Client: The target is an AraC family transcriptional regulator from Bacillales, possibly just one domain: MMAIWKLLISNGLRLEYDQNKMMQNRRVKGMLQWIHNHYEESISLDDIAKAGQLSRSECCRYFKRMLKTSPLQYVTDYRIQKSLPLLQQPNATVTDVAYQVGFNSTSYFIARFRKVMNMTPLAYKKSKLDDLH

The starting nanobody, numbered sequentially like the target: QVQLQESGGGLVQAGGSLRLSCVASGRPIILYPMVWFRQAPGKERKFVAAILGDGTFYAESVKGRFTISRDNAKNTVHLQMNSLKPEDTAVYYCHSSDTYLDAHYWGKGTQVTVSS

Folding the sequences together gives this model.
């Protein structure tokens, strides 16, 4: 089988394979693991960069190259992902879910959720629970 | 466990259109690359289109004719294929990967046949 990475690299998803890629993958994985374990807390770019043993600018370059996003945008999107199962709970409120996943503003959570999911958190909750009513 | 299921393939005349869908189950697709590949008989599997983060990417042979999109609420990625040509005939595969887990997921494919 042709290596999938070759195909992705040649057509706009750039993953550079060489000896340095193995070290770079470990750094990205370290930063992602740190985010996954701390997303509910206040997070700075410095916190993420330190987890990868990188400078802030290197951290941003790694995220852009590997994940096509910024480090802090990744955190926001991860928080949105983690909110989905919480919103499906019948007694969940949008405000409580926003806080639980690390947002400090319900209005910001709603705005980001709408941008990512193309619907509000309340609409999402209703769409998953309507058959029960 | 992540599963990908393609649909929307079929037989179409040149110049026609098809819309492929790939429904993912087992995890939300929000943070993962979603990729379409295609494989013509006797050829290697080739990249068609991808969506990752805010970015969309296309092979030069389909640029301007194909549009990839994502519906995160339905956990589905779509490939709108317009102005189809006989050389677009292939089995189309949906693929996703997880860099954190080093995991790769493939659908079973859907046949697209474009007659002249």
């Amino acid at each position: 089988m042709m290596a999938i990475w070759k195909l992705l690299i040649s057509n706009g998803l750039r993953l550079e394979y060489d000896q340095n890629k193995m070290m770079q993958n470990r750094r990205v994985k370290g930063m992602l693991q740190w985010i996954h374990n701390h997303y509910e807390e206040s997070i700075s770019l410095d916190d993420i960069a330190k987890a990868g043993q990188l400078s802030r600018s290197e951290c941003c370059r790694y995220f852009k190259r590997m994940l096509k996003t910024s480090p802090l945008q990744y955190v926001t999107d991860y928080r949105i992902q983690k909110s989905l199962p919480l919103l499906q709970q019948p007694n969940a409120t949008v405000t409580d879910v926003a806080y639980q996943v690390g947002f400090n503003s319900t209005s910001y959570f709603i705005a980001r959720f709408r941008k990512v999911m193309n619907m509000t958190p309340l609409a999402y909750k209703k769409s998953k629970l309507d058959d029960l009513h | 466990q992540v599963q990908l299921q393609e649909s929307g393939g079929g037989l179409v005349q040149a110049g026609g259109s098809l819309r492929l869908s790939c429904v993912a189950s087992g995890r939300p697709i929000i943070l993962y690359p979603m990729v379409w590949f295609r494989q013509a008989p006797g050829k290697e599997r080739k990249f068609v289109a991808a969506i990752l983060g805010d970015g969309t990417f296309y092979a030069e042979s389909v640029k301007g004719r194909f549009t990839i999109s994502r519906d995160n609420a339905k956990n589905t990625v779509h490939l709108q294929m317009n102005s189809l040509k006989p050389e677009d005939t292939a089995v189309y595969y949906c693929h996703s990967s997880d860099t954190y887990l080093d995991a790769h997921y493939w659908g079973k494919g859907t046949q697209v046949t474009v007659s002249s």

Consultant: Every structure and outcome here comes from a computer prediction, with nothing measured in an assay.

Client: What does Y32E in the binder's CDR1 do?

Consultant: The tyrosine only grazes the target's Q81. The edit is expected to help, and it becomes the baseline. The glutamate makes no lasting contact and the pose shifts, so losing the bulky ring may let the loop settle differently.

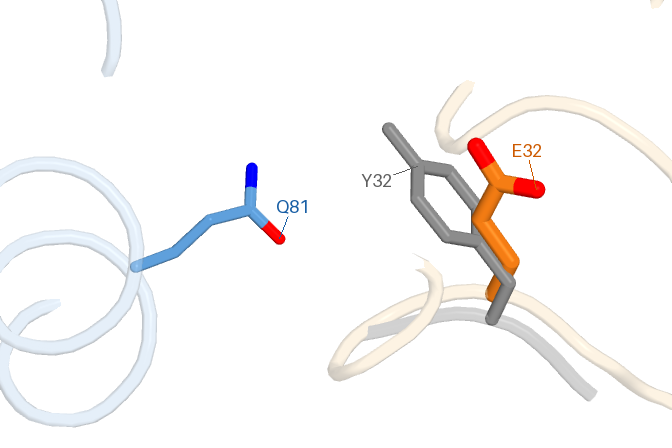
Y32E near Q81, with the old side chain gray, the new one orange and target residues blue. Dashes in these pictures mark polar contacts in a single prediction; some don't hold up in repeat predictions, and the text doesn't count them.

Client: What about P28L+S97Y+H104S?

Consultant: P28 in CDR1 rests against the target's Q81 and L84. In CDR3, S97 has no stable partner and H104 touches the target's I4. The variant scores far below the baseline. L28 keeps the proline's partners, Y97 reaches the target's M1 and I4, and S104 loses contact. The binder's D102 gives up its salt bridge to the target's K29, perhaps because CDR3 is drawn toward the target's N-terminus.

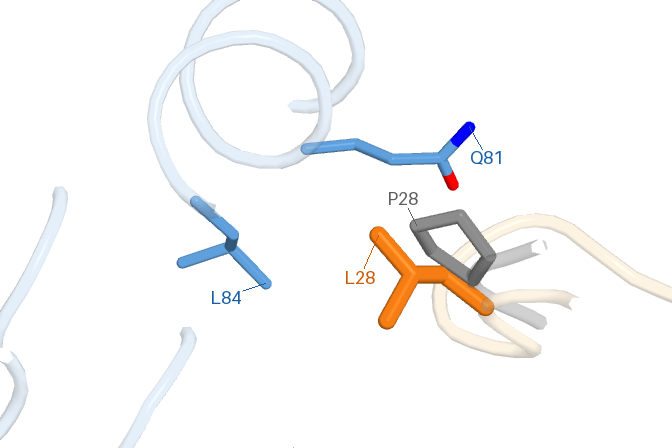
P28L with target residues Q81 and L84.

Client: And H104L alone?

Consultant: This again replaces the histidine lying against the target's I4. Predicted affinity is essentially unchanged, so the baseline stays. Leucine makes no steady contact, suggesting that the histidine's contributes little.

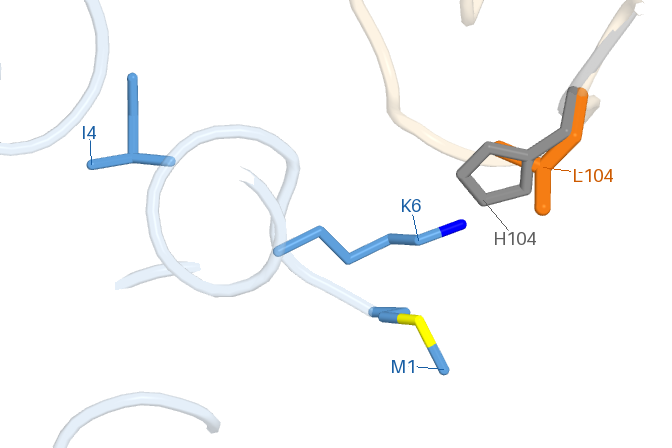
H104L with target residues M1, I4 and K6.

Client: How does G53S+Y58K+D102W fare?

Consultant: In CDR2, G53 brushes the target's L67 and K68, while Y58 has no regular partner. D102 holds the salt bridge to K29. The predicted effect is strongly negative. S53 hydrogen-bonds to L67's backbone, K58 stays free, and W102 lies against the target's Y17, M22 and K29. The pose moves and the binder's L52 leaves L67 and K68, losses the new contacts apparently cannot repay.

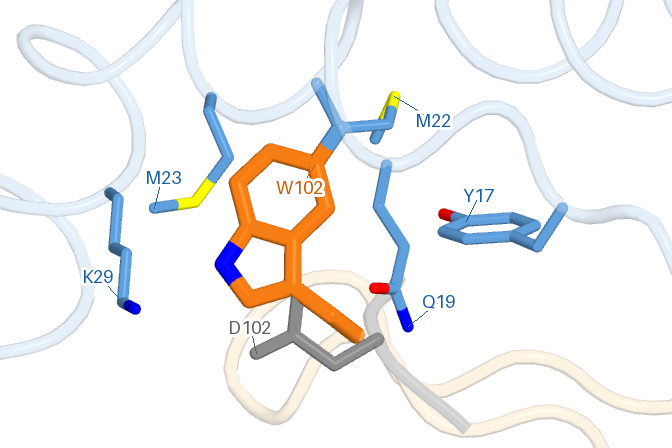
D102W with target residues Y17, M22 and K29.

Client: What happens with L31T+Y58Q+H95F?

Consultant: L31 in CDR1 nestles against the target's Y74, D77 and Y78, Y58 is free, and H95 in CDR3 touches the target's I4. This scores level with the baseline and is not kept. T31 retains those partners and adds hydrogen bonds to the target's Q81, Q58 stays free, and F95 also reaches the target's L7. The polar bonds may merely offset the smaller hydrophobic surface.

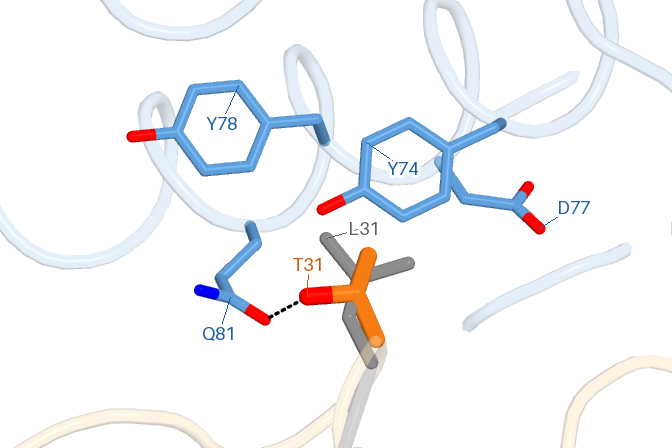
L31T with target residues Y74, D77, Y78 and Q81.

Client: And D54I+A59F+T99N?

Consultant: D54 in CDR2 shares a backbone hydrogen bond with the target's K68, A59 has no steady partner, and T99 in CDR3 meets the target's H36 and Y74. The combination is expected to hurt badly. In a shifted pose, I54 only skims K68, N99 skims the target's M1, and F59 finds its G12. The binder's L52 also lets go, so CDR2's loosened hold is a plausible cause.

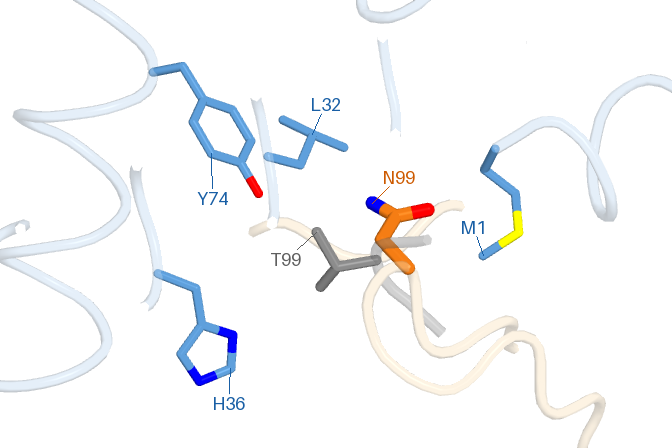
T99N with target residues M1, L32, H36 and Y74.

Client: What of P28Q+P33D+V35W, all in CDR1?

Consultant: P28 sits on the target's Q81 and L84, P33 has no lasting contact, and V35 touches the target's L8. Predicted affinity is far lower. No reliable pose emerges, so contacts cannot explain it. Replacing two prolines and adding a bulky tryptophan might disturb the binder's own shape.

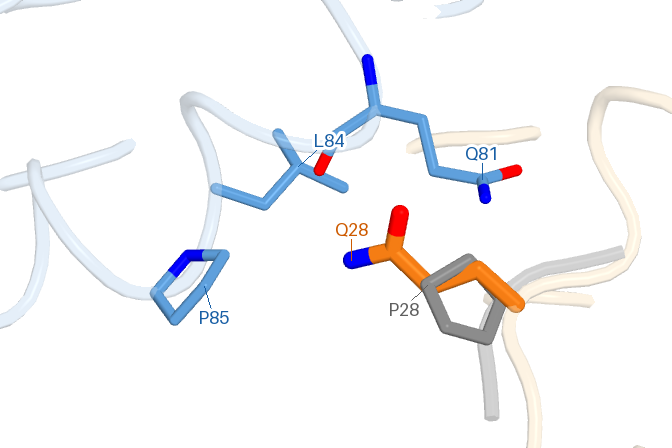
P28Q laid onto the earlier design's pose, with target residues Q81, L84 and P85.

Client: How about G53F+L101W+H104F?

Consultant: G53 lightly touches the target's L67 and K68, while CDR3's L101 and H104 meet its W5 and I4. The variant scores below the baseline. F53 reaches the target's T69 and D77, but neither new CDR3 ring finds a partner. The binder's D54 and F57 both lose K68, suggesting that bulk at 53 may displace CDR2.

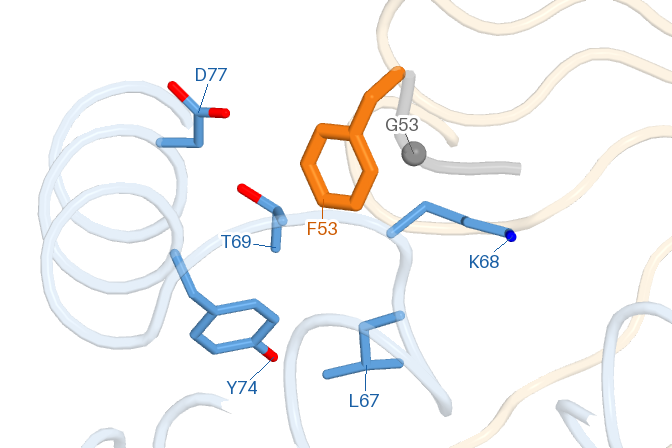
G53F with target residues L67, K68, T69 and D77.

Client: What does T99V+Y100L+H104S do?

Consultant: T99 contacts the target's H36 and Y74, and H104 its I4. Y100 covers the target's K29, L32, Q33 and H36, hydrogen-bonding to H36 and Q33's backbone. The predicted effect is positive, making this the baseline. L100 covers the same residues without those bonds, V99 grazes the target's K29, L32 and L67, and S104 is free. Compact hydrophobic side chains may fit this helix better, though no edit can take sole credit.

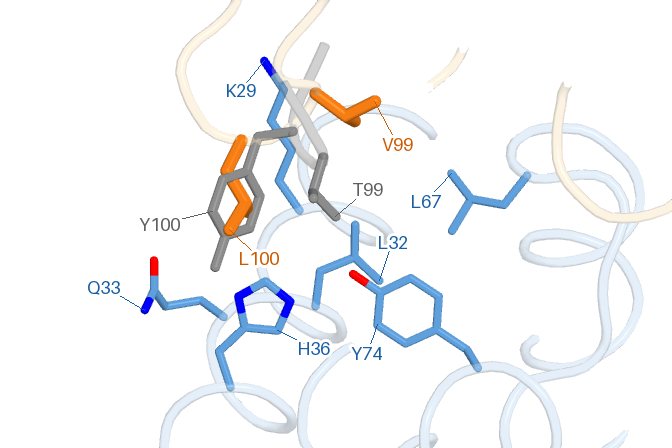
Y100L and T99V with target residues K29, L32, Q33 and H36.

Client: And P28L+L52M+S97Y?

Consultant: P28 still rests on the target's Q81 and L84, L52 in CDR2 on its L67 and K68, and S97 just reaches its I4. This is expected to hurt. L28 keeps the same partners, Y97 meets the target's I4 and M23, and M52 trades L67 for the target's W5. The binder's I30 also loses the target's V116. Either loss could contribute.

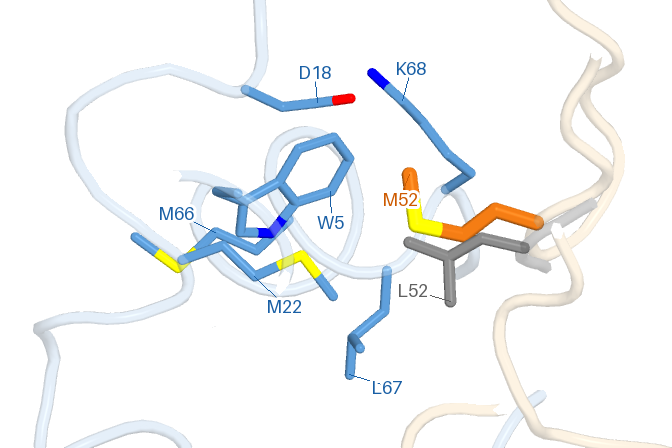
L52M with target residues W5, L67 and K68.

Client: What about P28L+E32I+S97Y?

Consultant: P28 and S97 start as in the previous round, and E32 has no steady partner. This scores above the baseline and replaces it. The pose shifts: L28 packs against the target's Q81 and hydrogen-bonds to it through the backbone, while the binder's R27 and L31 engage Q81 too. The binder's I30 trades Q81 for the target's D77, and framework N72 releases the target's V116 and M117. Neither I32 nor Y97 has a lasting contact, so the gain may come from reseating CDR1. P28L and S97Y also appeared in two losing rounds, so their effect seems to depend on the surrounding sequence.

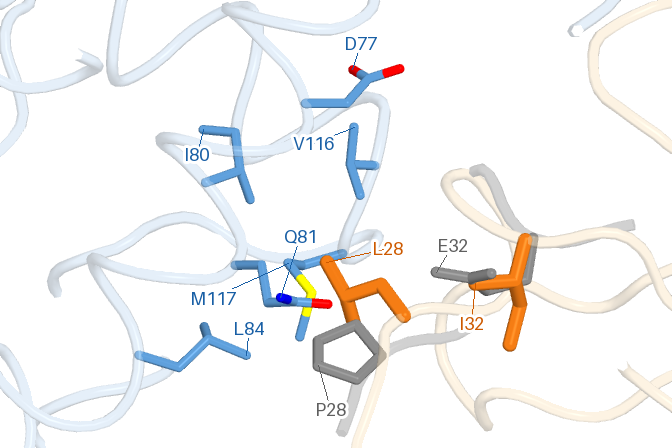
P28L and E32I, the old binder laid onto the new pose, with target residues D77, Q81, L84 and V116.

Client: What does I30L do?

Consultant: I30 in CDR1 lies against the target's D77 and V116. Predicted affinity is much lower. Leucine keeps both partners and the binder's N72 regains its bond to V116, but R27 loses the target's Q81, D54 its salt bridge to the target's K64, and framework A73 the target's N118. Isoleucine's branch near the backbone may position the loop in a way leucine cannot.

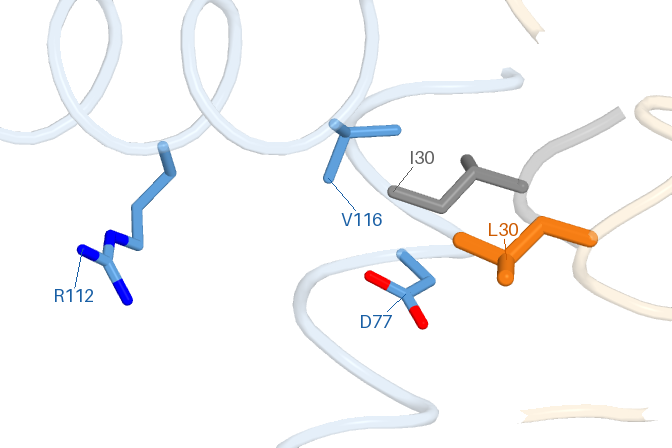
I30L with target residues D77, R112 and V116.

Client: And L52S+D54T+F57L in CDR2?

Consultant: L52 touches the target's L67 and K68, and F57 its K68. D54 pairs with the target's K64 and bonds to K68's backbone. The predicted effect is sharply negative. The pose changes, S52 and L57 move to the target's W5, and T54 hardly reaches K68. Removing both the charge and much of the hydrophobic surface probably unseats the loop.

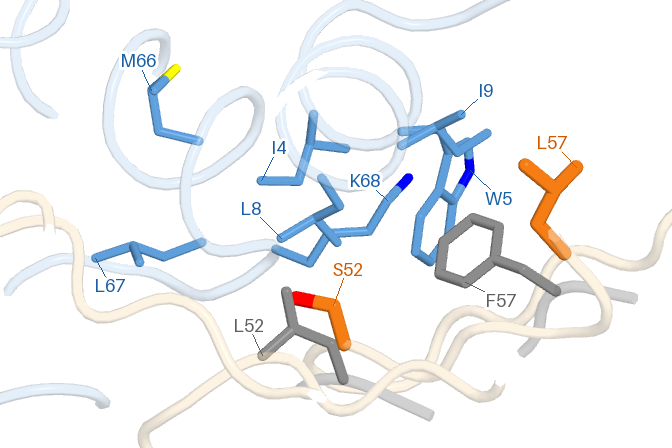
L52S and F57L with target residues W5, L67 and K68.

Client: How does L100G fare?

Consultant: L100 spans the target's K29, L32, Q33 and H36. The edit scores far below the baseline. Glycine offers only a backbone hydrogen bond to Q33. The lost packing, perhaps with a floppier loop, likely explains the drop.

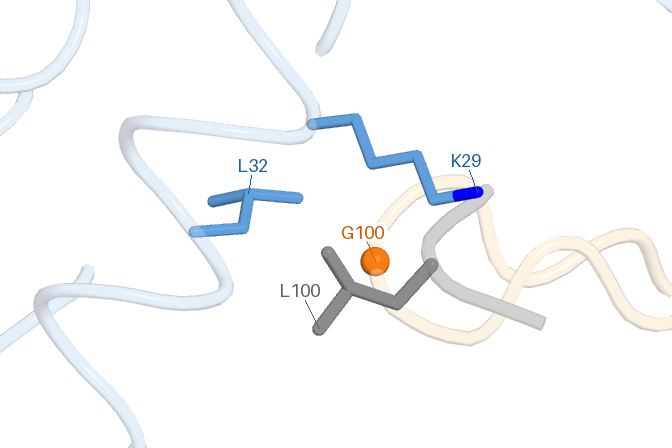
L100G, the old binder laid onto the new pose, with target residues K29 and L32.

Client: What about R27Y+L31F+V99E?

Consultant: R27 hydrogen-bonds to the target's Q81, L31 fits among its Y74, D77, Y78 and Q81, and V99 touches its K29. These edits are expected to hurt greatly. The model gives no trustworthy pose, leaving the cause open, though phenylalanine might crowd that site.

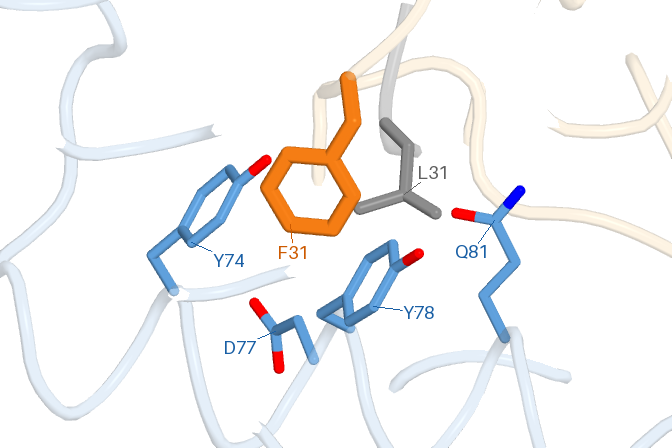
L31F with target residues Y74, D77, Y78 and Q81.

Client: And L100Y?

Consultant: This restores the starting tyrosine where leucine covers the target's K29, L32, Q33 and H36. Predicted affinity is far lower. The pose shifts and Y100 retains only H36. Tyrosine covered this patch in earlier designs, so the ring seems to fit poorly in the present arrangement.

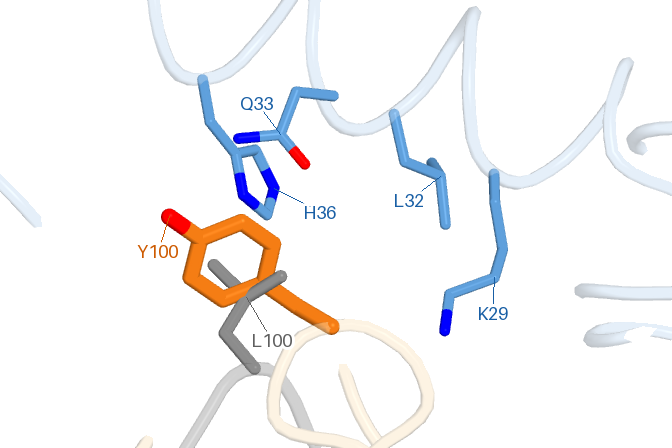
L100Y with target residues K29, L32, Q33 and H36.

Client: Which design comes out best overall?

Consultant: The one from the P28L+E32I+S97Y round, carrying P28L+Y32I+S97Y+T99V+Y100L+H104S relative to the start. It scores far above the starting design, with a confidently predicted interface.

Its sequence is: QVQLQESGGGLVQAGGSLRLSCVASGRLIILIPMVWFRQAPGKERKFVAAILGDGTFYAESVKGRFTISRDNAKNTVHLQMNSLKPEDTAVYYCHSYDVLLDASYWGKGTQVTVSS

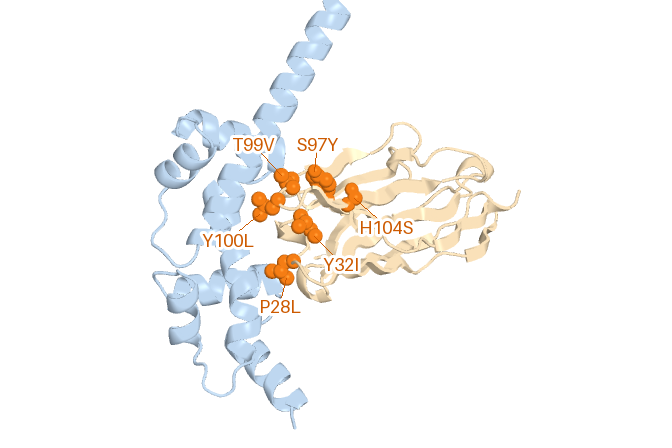
The whole final complex, with the target pale blue, the binder pale orange and side chains that differ from the start as orange spheres.

Client: So what does this target want from a binder?

Consultant: The predictions favor three anchors. In CDR1, R27 and the backbone of L28 hydrogen-bond to the target's Q81, while I30 and L31 pack along the helix bearing its Y74, D77 and Y78. Position 30 prefers isoleucine to leucine, whereas 31 appears to tolerate threonine.

In CDR2, they favor hydrophobic L52 and F57 against the target's L67 and K68, with acidic D54 facing its K64. In CDR3, they favor a midsized aliphatic residue at 100, beside V99, covering the target's K29, L32, Q33 and H36.

They argue against glycine or tyrosine at 100 in this design and, less firmly because those edits came in groups, against enlarging G53 or changing the CDR2 anchor. New contacts with the target's N-terminal residues do not appear to make up for loosening these anchors.